The target is a stress-response A/B barrel domain-containing protein from Cytophagaceae.

Target sequence: MIFHSVFLQFKSNVSLEQQDHFFSEAKKLAQIPGVQSFQCLQEISPKNPFEFGLIMQFETNTLYQAYTNHPDHIHFVENIWIPSVANFQEIDYTVI

Starting nanobody binder, numbered sequentially along the chain: AVQLQASGGGFVQPGGSLRLSCAASGFTGPIRGMGWFRQAPGKEREFVSYILTIAGDAYYEDSVKGRFTISRDNSKNTVYLQMNSLRAEDTATYYCAAAERGPRDYRSENYAYWGQGTQVTVSS

Structure prediction before any mutation:
């Protein structure tokens, strides 16, 4: 089981309404085959610079690679993510 | 300049309802929580409610749970407080406030921006 996590900050010019739209579009990623337990998260403990997170799971690396190359994921990255996100950090986990 | 404009206060009889609005302007940075505090004459300012601006989770002081509902409209940069079943002890000046990070507690020092307040008076 792969736990895929991306933590992000928005660009300063992205309005609250545009941030709502960002997460509305991000939730569509849950429909890509192999994506499990998709969640959008807002930080409530200001212990790091990232304020939001996207988290999901994949049973296999093959499913994860198919997600990365999926047209809907590419569309999201190019048209939603890149215009909106100032900084991010990706962390992938597996169970100990 | 960041401004919070509170409105919707007034005079109402016990059991009545009011809806407060707080419109935010001048924000170019991250406002992650918005909420309401109140202060009655001779008393300390107390927490009423807040909402996370993106997640939408809402939190309430115990005495208002079930009677007050906080909501938001990010297209208008506005939060609302629907106050139902009003009681004489709800009489106070109501202040809206905003925080740059999602507040985890009820303390007023976690809020960077404050409105002027709107008076709510509940009397028969």
């Amino acid at each position: 089981m792969i736990f895929h996590s991306v933590f992000l900050q928005f660009k300063s010019n992205v309005s609250l309404e545009q941030q709502d739209h960002f997460f509305s579009e991000a939730k569509k990623l849950a429909q890509i085959p192999g994506v499990q337990s998709f969640q959008c998260l807002q930080e409530i403990s200001p212990k790091n610079p990232f304020e939001f997170g996207l988290i999901m799971q994949f049973e296999t690396n093959t499913l994860y690679q198919a997600y990365t190359n999926h047209p809907d994921h590419i569309h999201f990255v190019e048209n939603i993510w890149i215009p909106s996100v100032a900084n991010f950090q990706e962390i992938d986990y597996t169970v100990i | 300049a960041v401004q919070l404009q509170a409105s919707g206060g007034g005079f109402v009889q016990p059991g009545g309802s009011l809806r407060l609005s707080c419109a935010a302007s001048g924000f170019t940075g991250p406002i992650r929580g918005m909420g309401w505090f109140r202060q009655a004459p001779g008393k300390e300012r107390e927490f009423v409610s807040y909402i996370l601006t993106i997640a939408g989770d809402a939190y309430y002081e115990d005495s208002v749970k079930g009677r007050f509902t906080i909501s938001r409209d990010n297209s208008k940069n506005t939060v609302y407080l629907q106050m139902n079943s009003l009681r004489a002890e709800d009489t106070a000046t109501y202040y809206c406030a905003a925080a740059e990070r999602g507040p985890r507690d009820y303390r007023s020092e976690n809020y960077a921006y404050w409105g002027q307040g709107t008076q709510v008076t509940v009397s028969s």

All structures and binding outcomes described here are computational predictions, not measurements.

With the binder mutation Thr28 to Pro in place, predicted binding stays about level. Neither residue holds a lasting contact with the target from this CDR1 position, which probably explains the tolerance. The starting design remains the template, the best design so far, from which the next mutant is made.

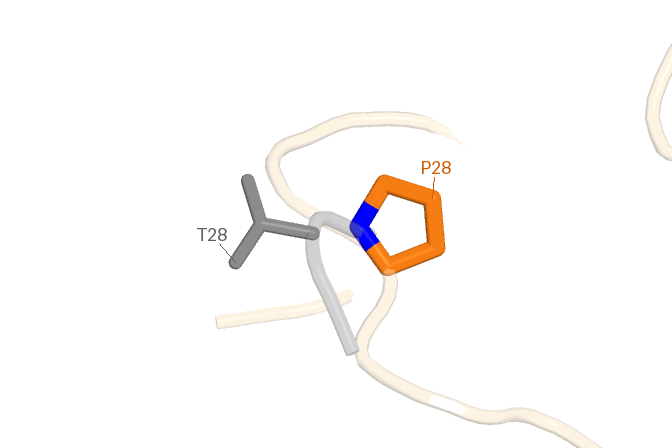
Thr28 to Pro, with the old binder overlaid on the new pose, the old side chain gray and the new one orange; target residues, blue in other close-ups, are too distant to appear. In every panel, a dashed line is a polar contact in that particular model; the description keeps to bonds found in a majority of the models.

When Gly102 to Ala and Pro103 to Arg are introduced, predicted binding improves. In CDR3, Ala102 rests against target Ile44, which glycine only grazes, and Arg103 adds packing against target Pro46. Binder Arg104 gains a main-chain hydrogen bond with target Ile44, although binder Arg32 and Ile54 lose theirs to target Gln42. Better coverage of this target loop may outweigh the losses. Both mutations enter the template.

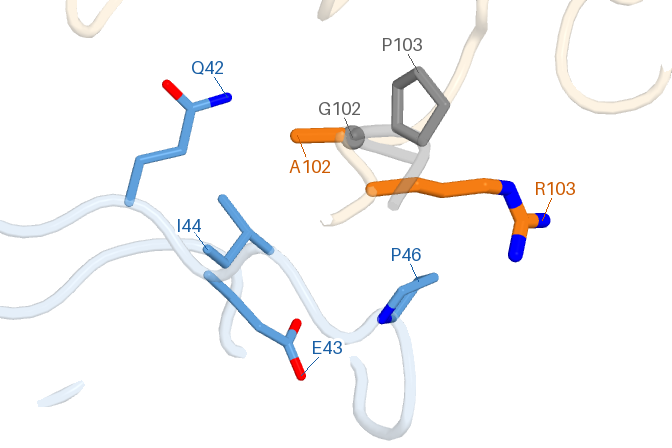
Gly102 to Ala and Pro103 to Arg, with target Gln42, Glu43, Ile44 and Pro46.

Computed affinity after Ile54 to Arg and Arg103 to Val stands far below that of the template. The mutant has no reliable pose. In the template, Ile54 of CDR2 sits against target Gln19, Phe23 and Phe52, a largely aromatic patch likely to disfavor a charge, though the CDR3 mutation may also contribute.

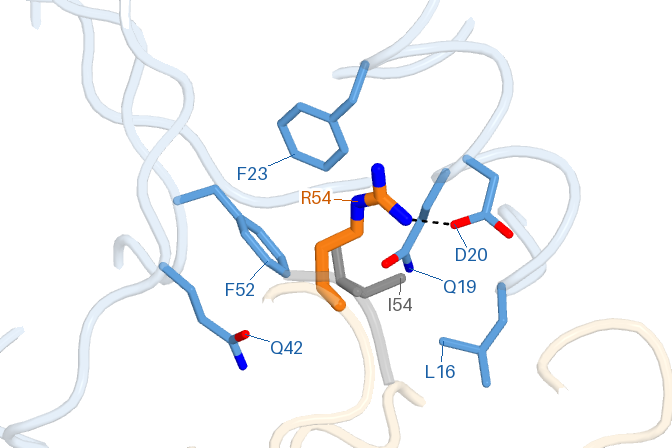
Ile54 to Arg, with target Leu16, Gln19, Phe23 and Phe52.

Together, Ile54 to Leu, Ala102 to Glu and Arg103 to Met are predicted to weaken binding greatly. The binder cannot be placed with confidence, so contacts offer no explanation. A carboxylate beside hydrophobic target Ile44 is one plausible cost, and altered branching at binder position 54 is another.

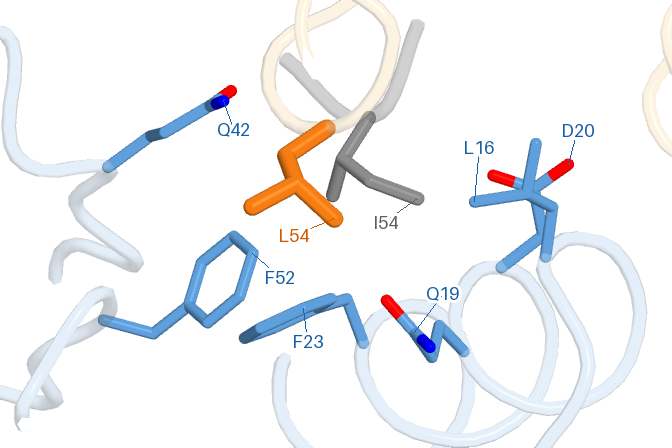
Ile54 to Leu, overlaid on the earlier design's pose, with target Gln19, Phe23 and Phe52.

Two changes are made to the binder, Ala55 to Ile and Arg104 to Trp, and the predicted outcome is a steep decline. No dependable pose emerges. The template's Ala55 fits against target Gln42 and its Arg104 against target Ile44, and either site may lack room for a bulkier residue.

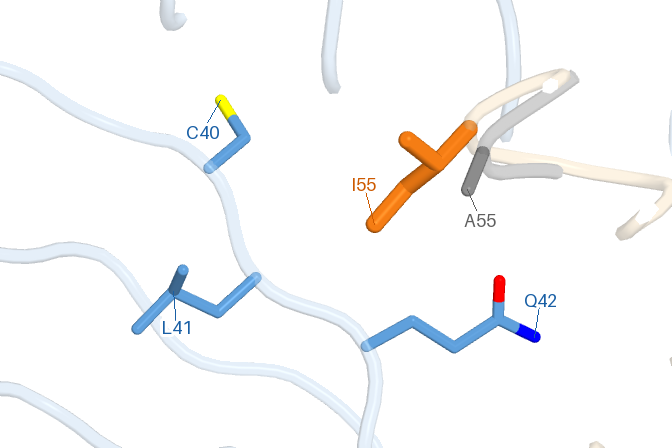
Ala55 to Ile, with target Cys40, Leu41 and Gln42.

For Ile31 to Met, modelled binding improves relative to the template. Both side chains only brush target Leu16, so the benefit appears indirect, perhaps through a resettling of CDR1. Binder Gly29 gains a backbone hydrogen bond to target Gln19, binder Arg32 recovers its own to target Gln42, and binder Thr53 now meets target Leu16. Met31 is carried forward.

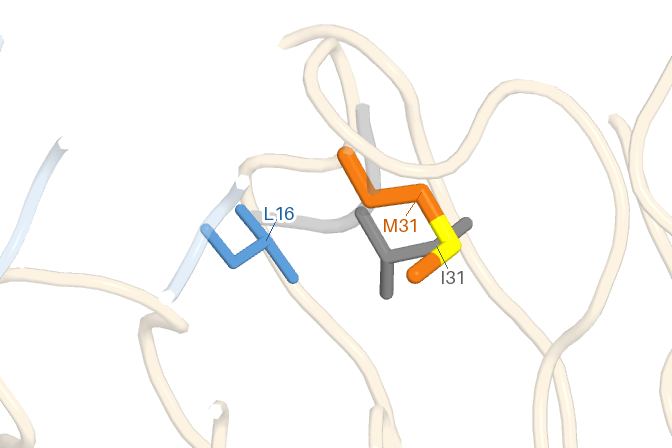
Ile31 to Met, with target Leu16.

With Gly29 to Lys and Arg104 to Asn in place, predicted binding falls. Lys29 lacks the backbone hydrogen bond that glycine makes to target Gln19, whereas Asn104 still lies against target Ile44 and adds a main-chain bond to it. This suggests a cost in CDR1, although the two mutations are not separated.

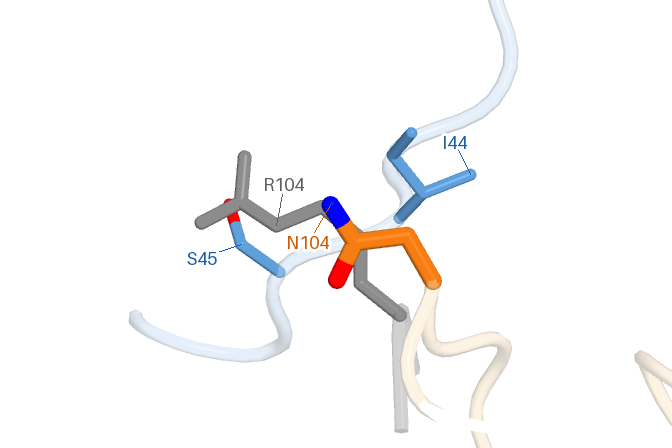
Arg104 to Asn, with target Ile44 and Ser45.

When Leu52 to Ile and Ile54 to Phe are introduced, computed binding declines sharply. Ile52 keeps target Gln42 but loses target Ile44, while Phe54 spreads onto target Leu16 and Asp20. Binder Gly29 and Arg32 lose their backbone hydrogen bonds to the target. The wider reach of the ring may come at the price of displacing its neighbors.

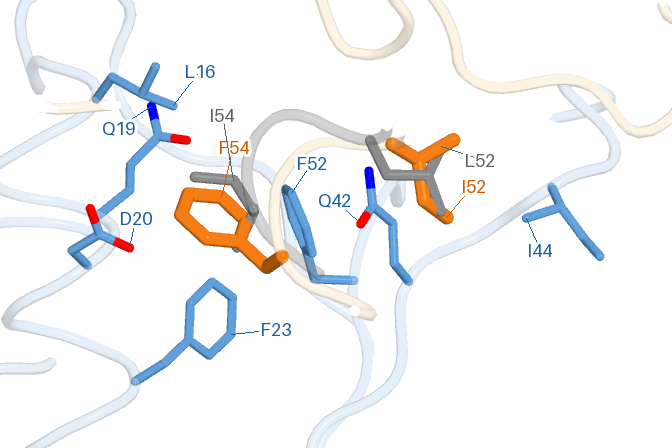
Leu52 to Ile and Ile54 to Phe, with target Leu16, Phe23, Gln42, Ile44 and Phe52.

Predicted affinity after Pro30 to Ser, Ala102 to Gly and Arg103 to Phe stands above that of the template. Ser30, like proline, has no stable target contact. Gly102 gives up packing against target Ile44 and merely skims that loop, and Phe103 takes over from arginine against target Pro46. Aromatic rings stack well on proline, but the contacts do not reveal which mutation helps. All three join the template.

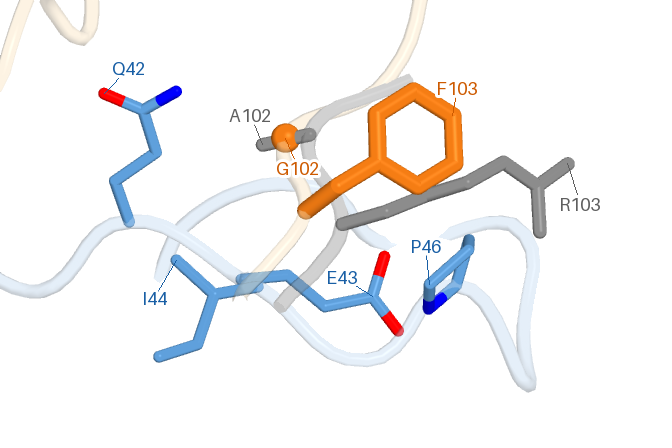
Ala102 to Gly and Arg103 to Phe, with target Gln42, Glu43, Ile44 and Pro46.

Gly102 to Phe weakens predicted binding. The new ring lies against target Ile44, but binder Leu52 loses its hold on that same residue. A large side chain here seems to compete with an existing hydrophobic contact.

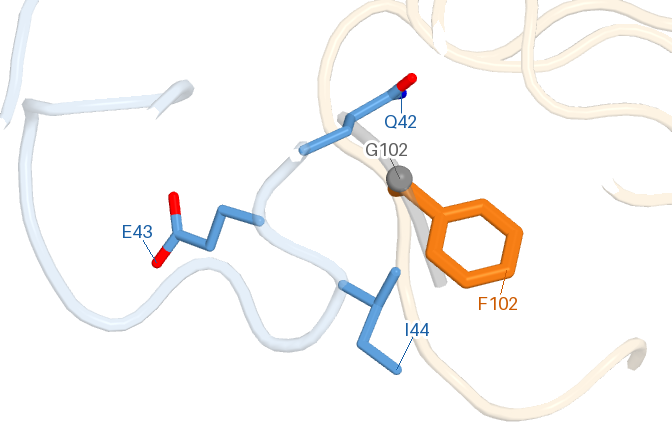
Gly102 to Phe, with target Gln42, Glu43 and Ile44.

The next mutant combines Arg32 to Lys, Phe103 to Arg and Arg104 to Tyr, and the computed outcome is a decline. Lys32 preserves the salt bridge with target Glu51 but not the hydrogen bond to target Gln19, while the CDR3 replacements keep their packing partners. Arginine's branched guanidinium group may therefore offer more than charge at position 32, though its effect is not isolated.

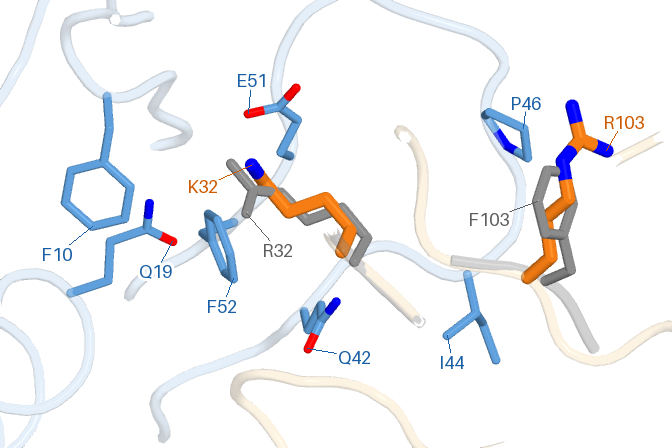
Arg32 to Lys and Phe103 to Arg, with target Gln19, Pro46, Glu51 and Phe52.

For Thr53 to Trp, Ile54 to Asn and Arg104 to Phe, predicted binding deteriorates severely. Trp53 still contacts target Leu16. Asn54 forms hydrogen bonds to target Gln19 and Gln42 but leaves target Phe23, and Phe104 comes away from target Ile44. The new polar bonds may be poor compensation for lost hydrophobic packing.

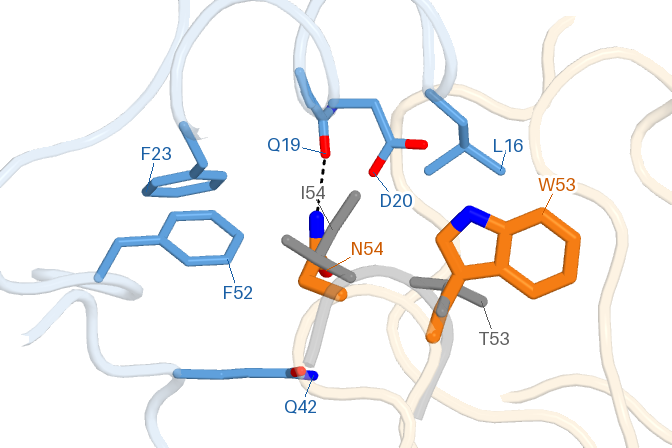
Thr53 to Trp and Ile54 to Asn, with target Leu16, Gln19, Phe23, Gln42 and Phe52.

With Gly29 to Met, Thr53 to Tyr and Arg104 to Tyr in place, modelled binding falls steeply. Tyr53 stays against target Leu16, but target Gln19 loses its hydrogen bonds from binder positions 29 and 32. Target Ile44 loses binder residues 52 and 104, gaining Phe103 instead. The damage thus appears spread across the interface.

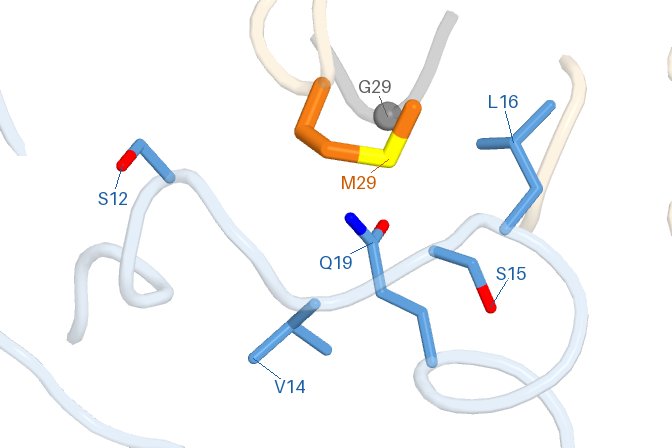
Gly29 to Met, with target Ser12, Val14, Leu16 and Gln19.

When Gly29 to His is introduced, predicted binding holds roughly steady. His29 keeps the backbone hydrogen bond to target Gln19, so glycine is not essential for it. The histidine also leans on target Ser12 and bonds to its backbone, without evident benefit. The template keeps Gly29.

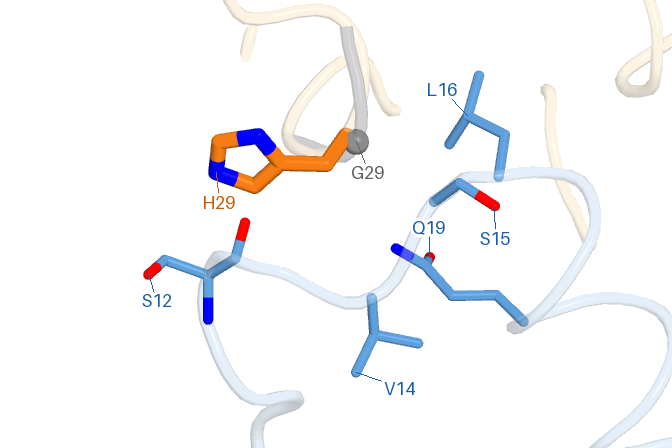
Gly29 to His, with target Ser12, Val14, Leu16 and Gln19.

Expected affinity after Ala55 to Gly stands far below that of the template. Removing one methyl group abolishes both the packing and the backbone hydrogen bond between this position and target Gln42. Binder Arg32 loses its backbone bond to the same residue, and binder Leu52 parts from target Ile44. Alanine probably both fills a small space and restrains CDR2, which glycine would leave more flexible.

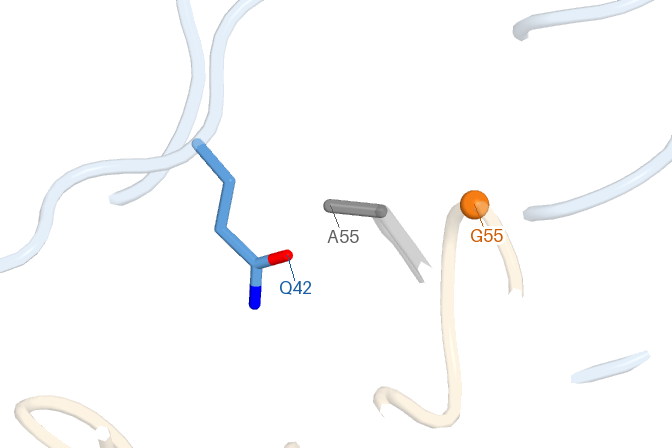
Ala55 to Gly, with target Gln42.

Arg32 to Gln, Glu100 to Lys and Arg104 to Ile together greatly weaken computed binding. Neutral Gln32 retains only the backbone bond to target Gln42, and neither Lys100 nor Ile104 engages the target steadily. Target Glu51 loses its salt bridges with both binder position 32 and binder Arg101, which is likely a substantial part of the cost.

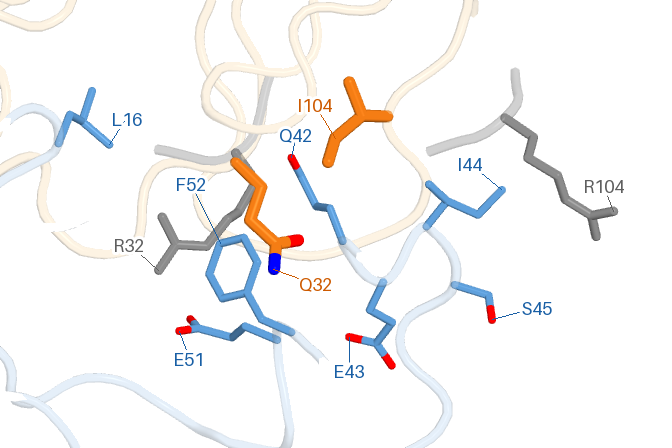
Arg32 to Gln and Arg104 to Ile, with target Gln42, Ile44, Glu51 and Phe52.

A single change is made, Gly102 to Pro, and the predicted outcome is a decline. Proline presses against target Glu43 and Ile44, but binder Leu52 loses target Ile44, binder Phe103 loses target Pro46, and binder Arg101 no longer pairs with target Glu51. The rigid ring may bend CDR3 away from its favored shape.

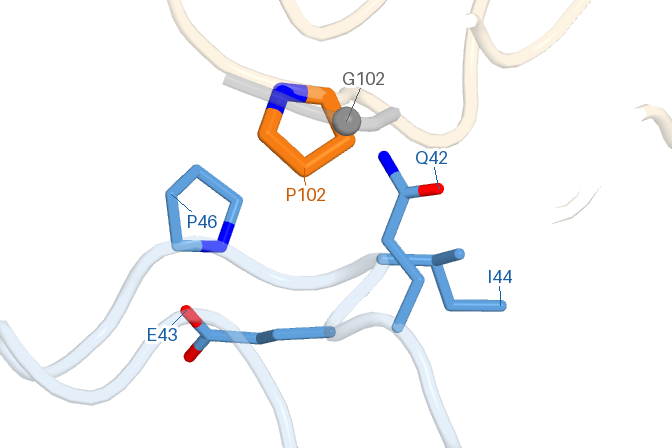
Gly102 to Pro, with target Gln42, Glu43, Ile44 and Pro46.

For Arg101 to Tyr, modelled binding deteriorates relative to the template. This CDR3 arginine forms salt bridges with target Glu43 and Glu51 and a hydrogen bond to the backbone of target Asn48. Tyrosine keeps only the packing against target Pro46, suggesting that this acidic site calls for a positive charge.

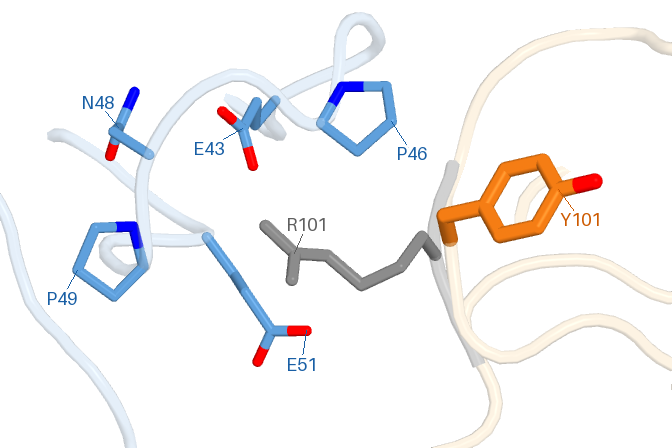
Arg101 to Tyr, with target Glu43, Pro46, Asn48 and Glu51.

With Thr53 to Gln in place, predicted binding stays about level. Either CDR2 residue rests against target Leu16 and the other contacts are unchanged, so the longer polar side chain seems to add nothing. The template keeps Thr53.

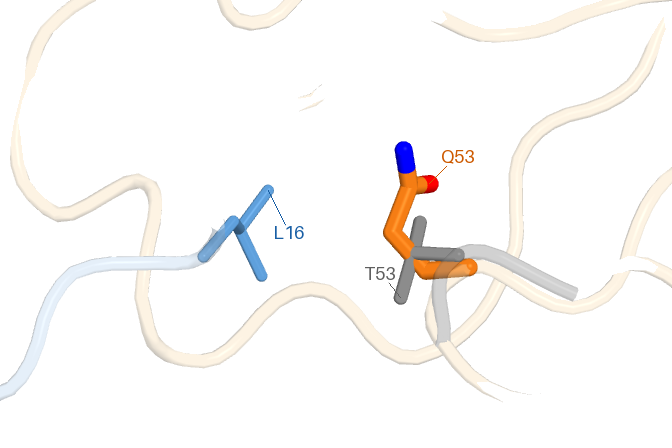
Thr53 to Gln, with target Leu16.

The best design overall carries Pro30 to Ser, Ile31 to Met and Pro103 to Phe, with position 102 back at glycine. It is predicted to bind far better than the starting design, and its interface is modelled with confidence.

Final sequence: AVQLQASGGGFVQPGGSLRLSCAASGFTGSMRGMGWFRQAPGKEREFVSYILTIAGDAYYEDSVKGRFTISRDNSKNTVYLQMNSLRAEDTATYYCAAAERGFRDYRSENYAYWGQGTQVTVSS

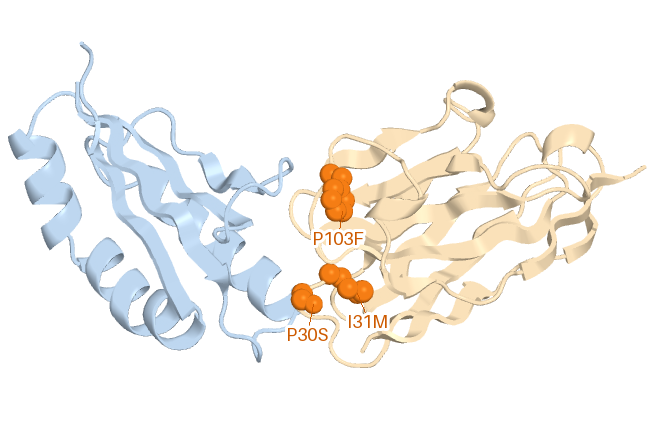
The final complex, with the target pale blue, the binder pale orange and the side chains that differ from the start as orange spheres.

The predictions favor a binder that meets the target's acidic residues with arginine: Arg101 pairs with target Glu43 and Glu51, and Arg32 pairs with target Glu51 while bonding to target Gln19. In CDR2 they favor closely fitting aliphatic side chains, with Leu52 on target Ile44, Ile54 on target Phe23 and Phe52, and Ala55 on target Gln42. Framework residues Arg72, Asn74 and Ser75 contact the target helix bearing Leu16, Glu17 and Asp20, but are untested.

Around this core, the favored binder has Met31, glycine or histidine at 29 to preserve the backbone bond to target Gln19, and a small residue at 102. Phe103 on target Pro46 and Arg104 on target Ile44 are also preferred, although, as for positions 32, 52 and 54, the evidence comes only from combined mutations. Binder position 28 tolerates proline, and 53 tolerates glutamine. The predictions disfavor glycine at 55, phenylalanine or proline at 102, loss of charge at 101 and, less certainly, replacement of Arg32 or Ile54. More generally, they disfavor side chains that gain contacts of their own at the expense of their neighbors' contacts.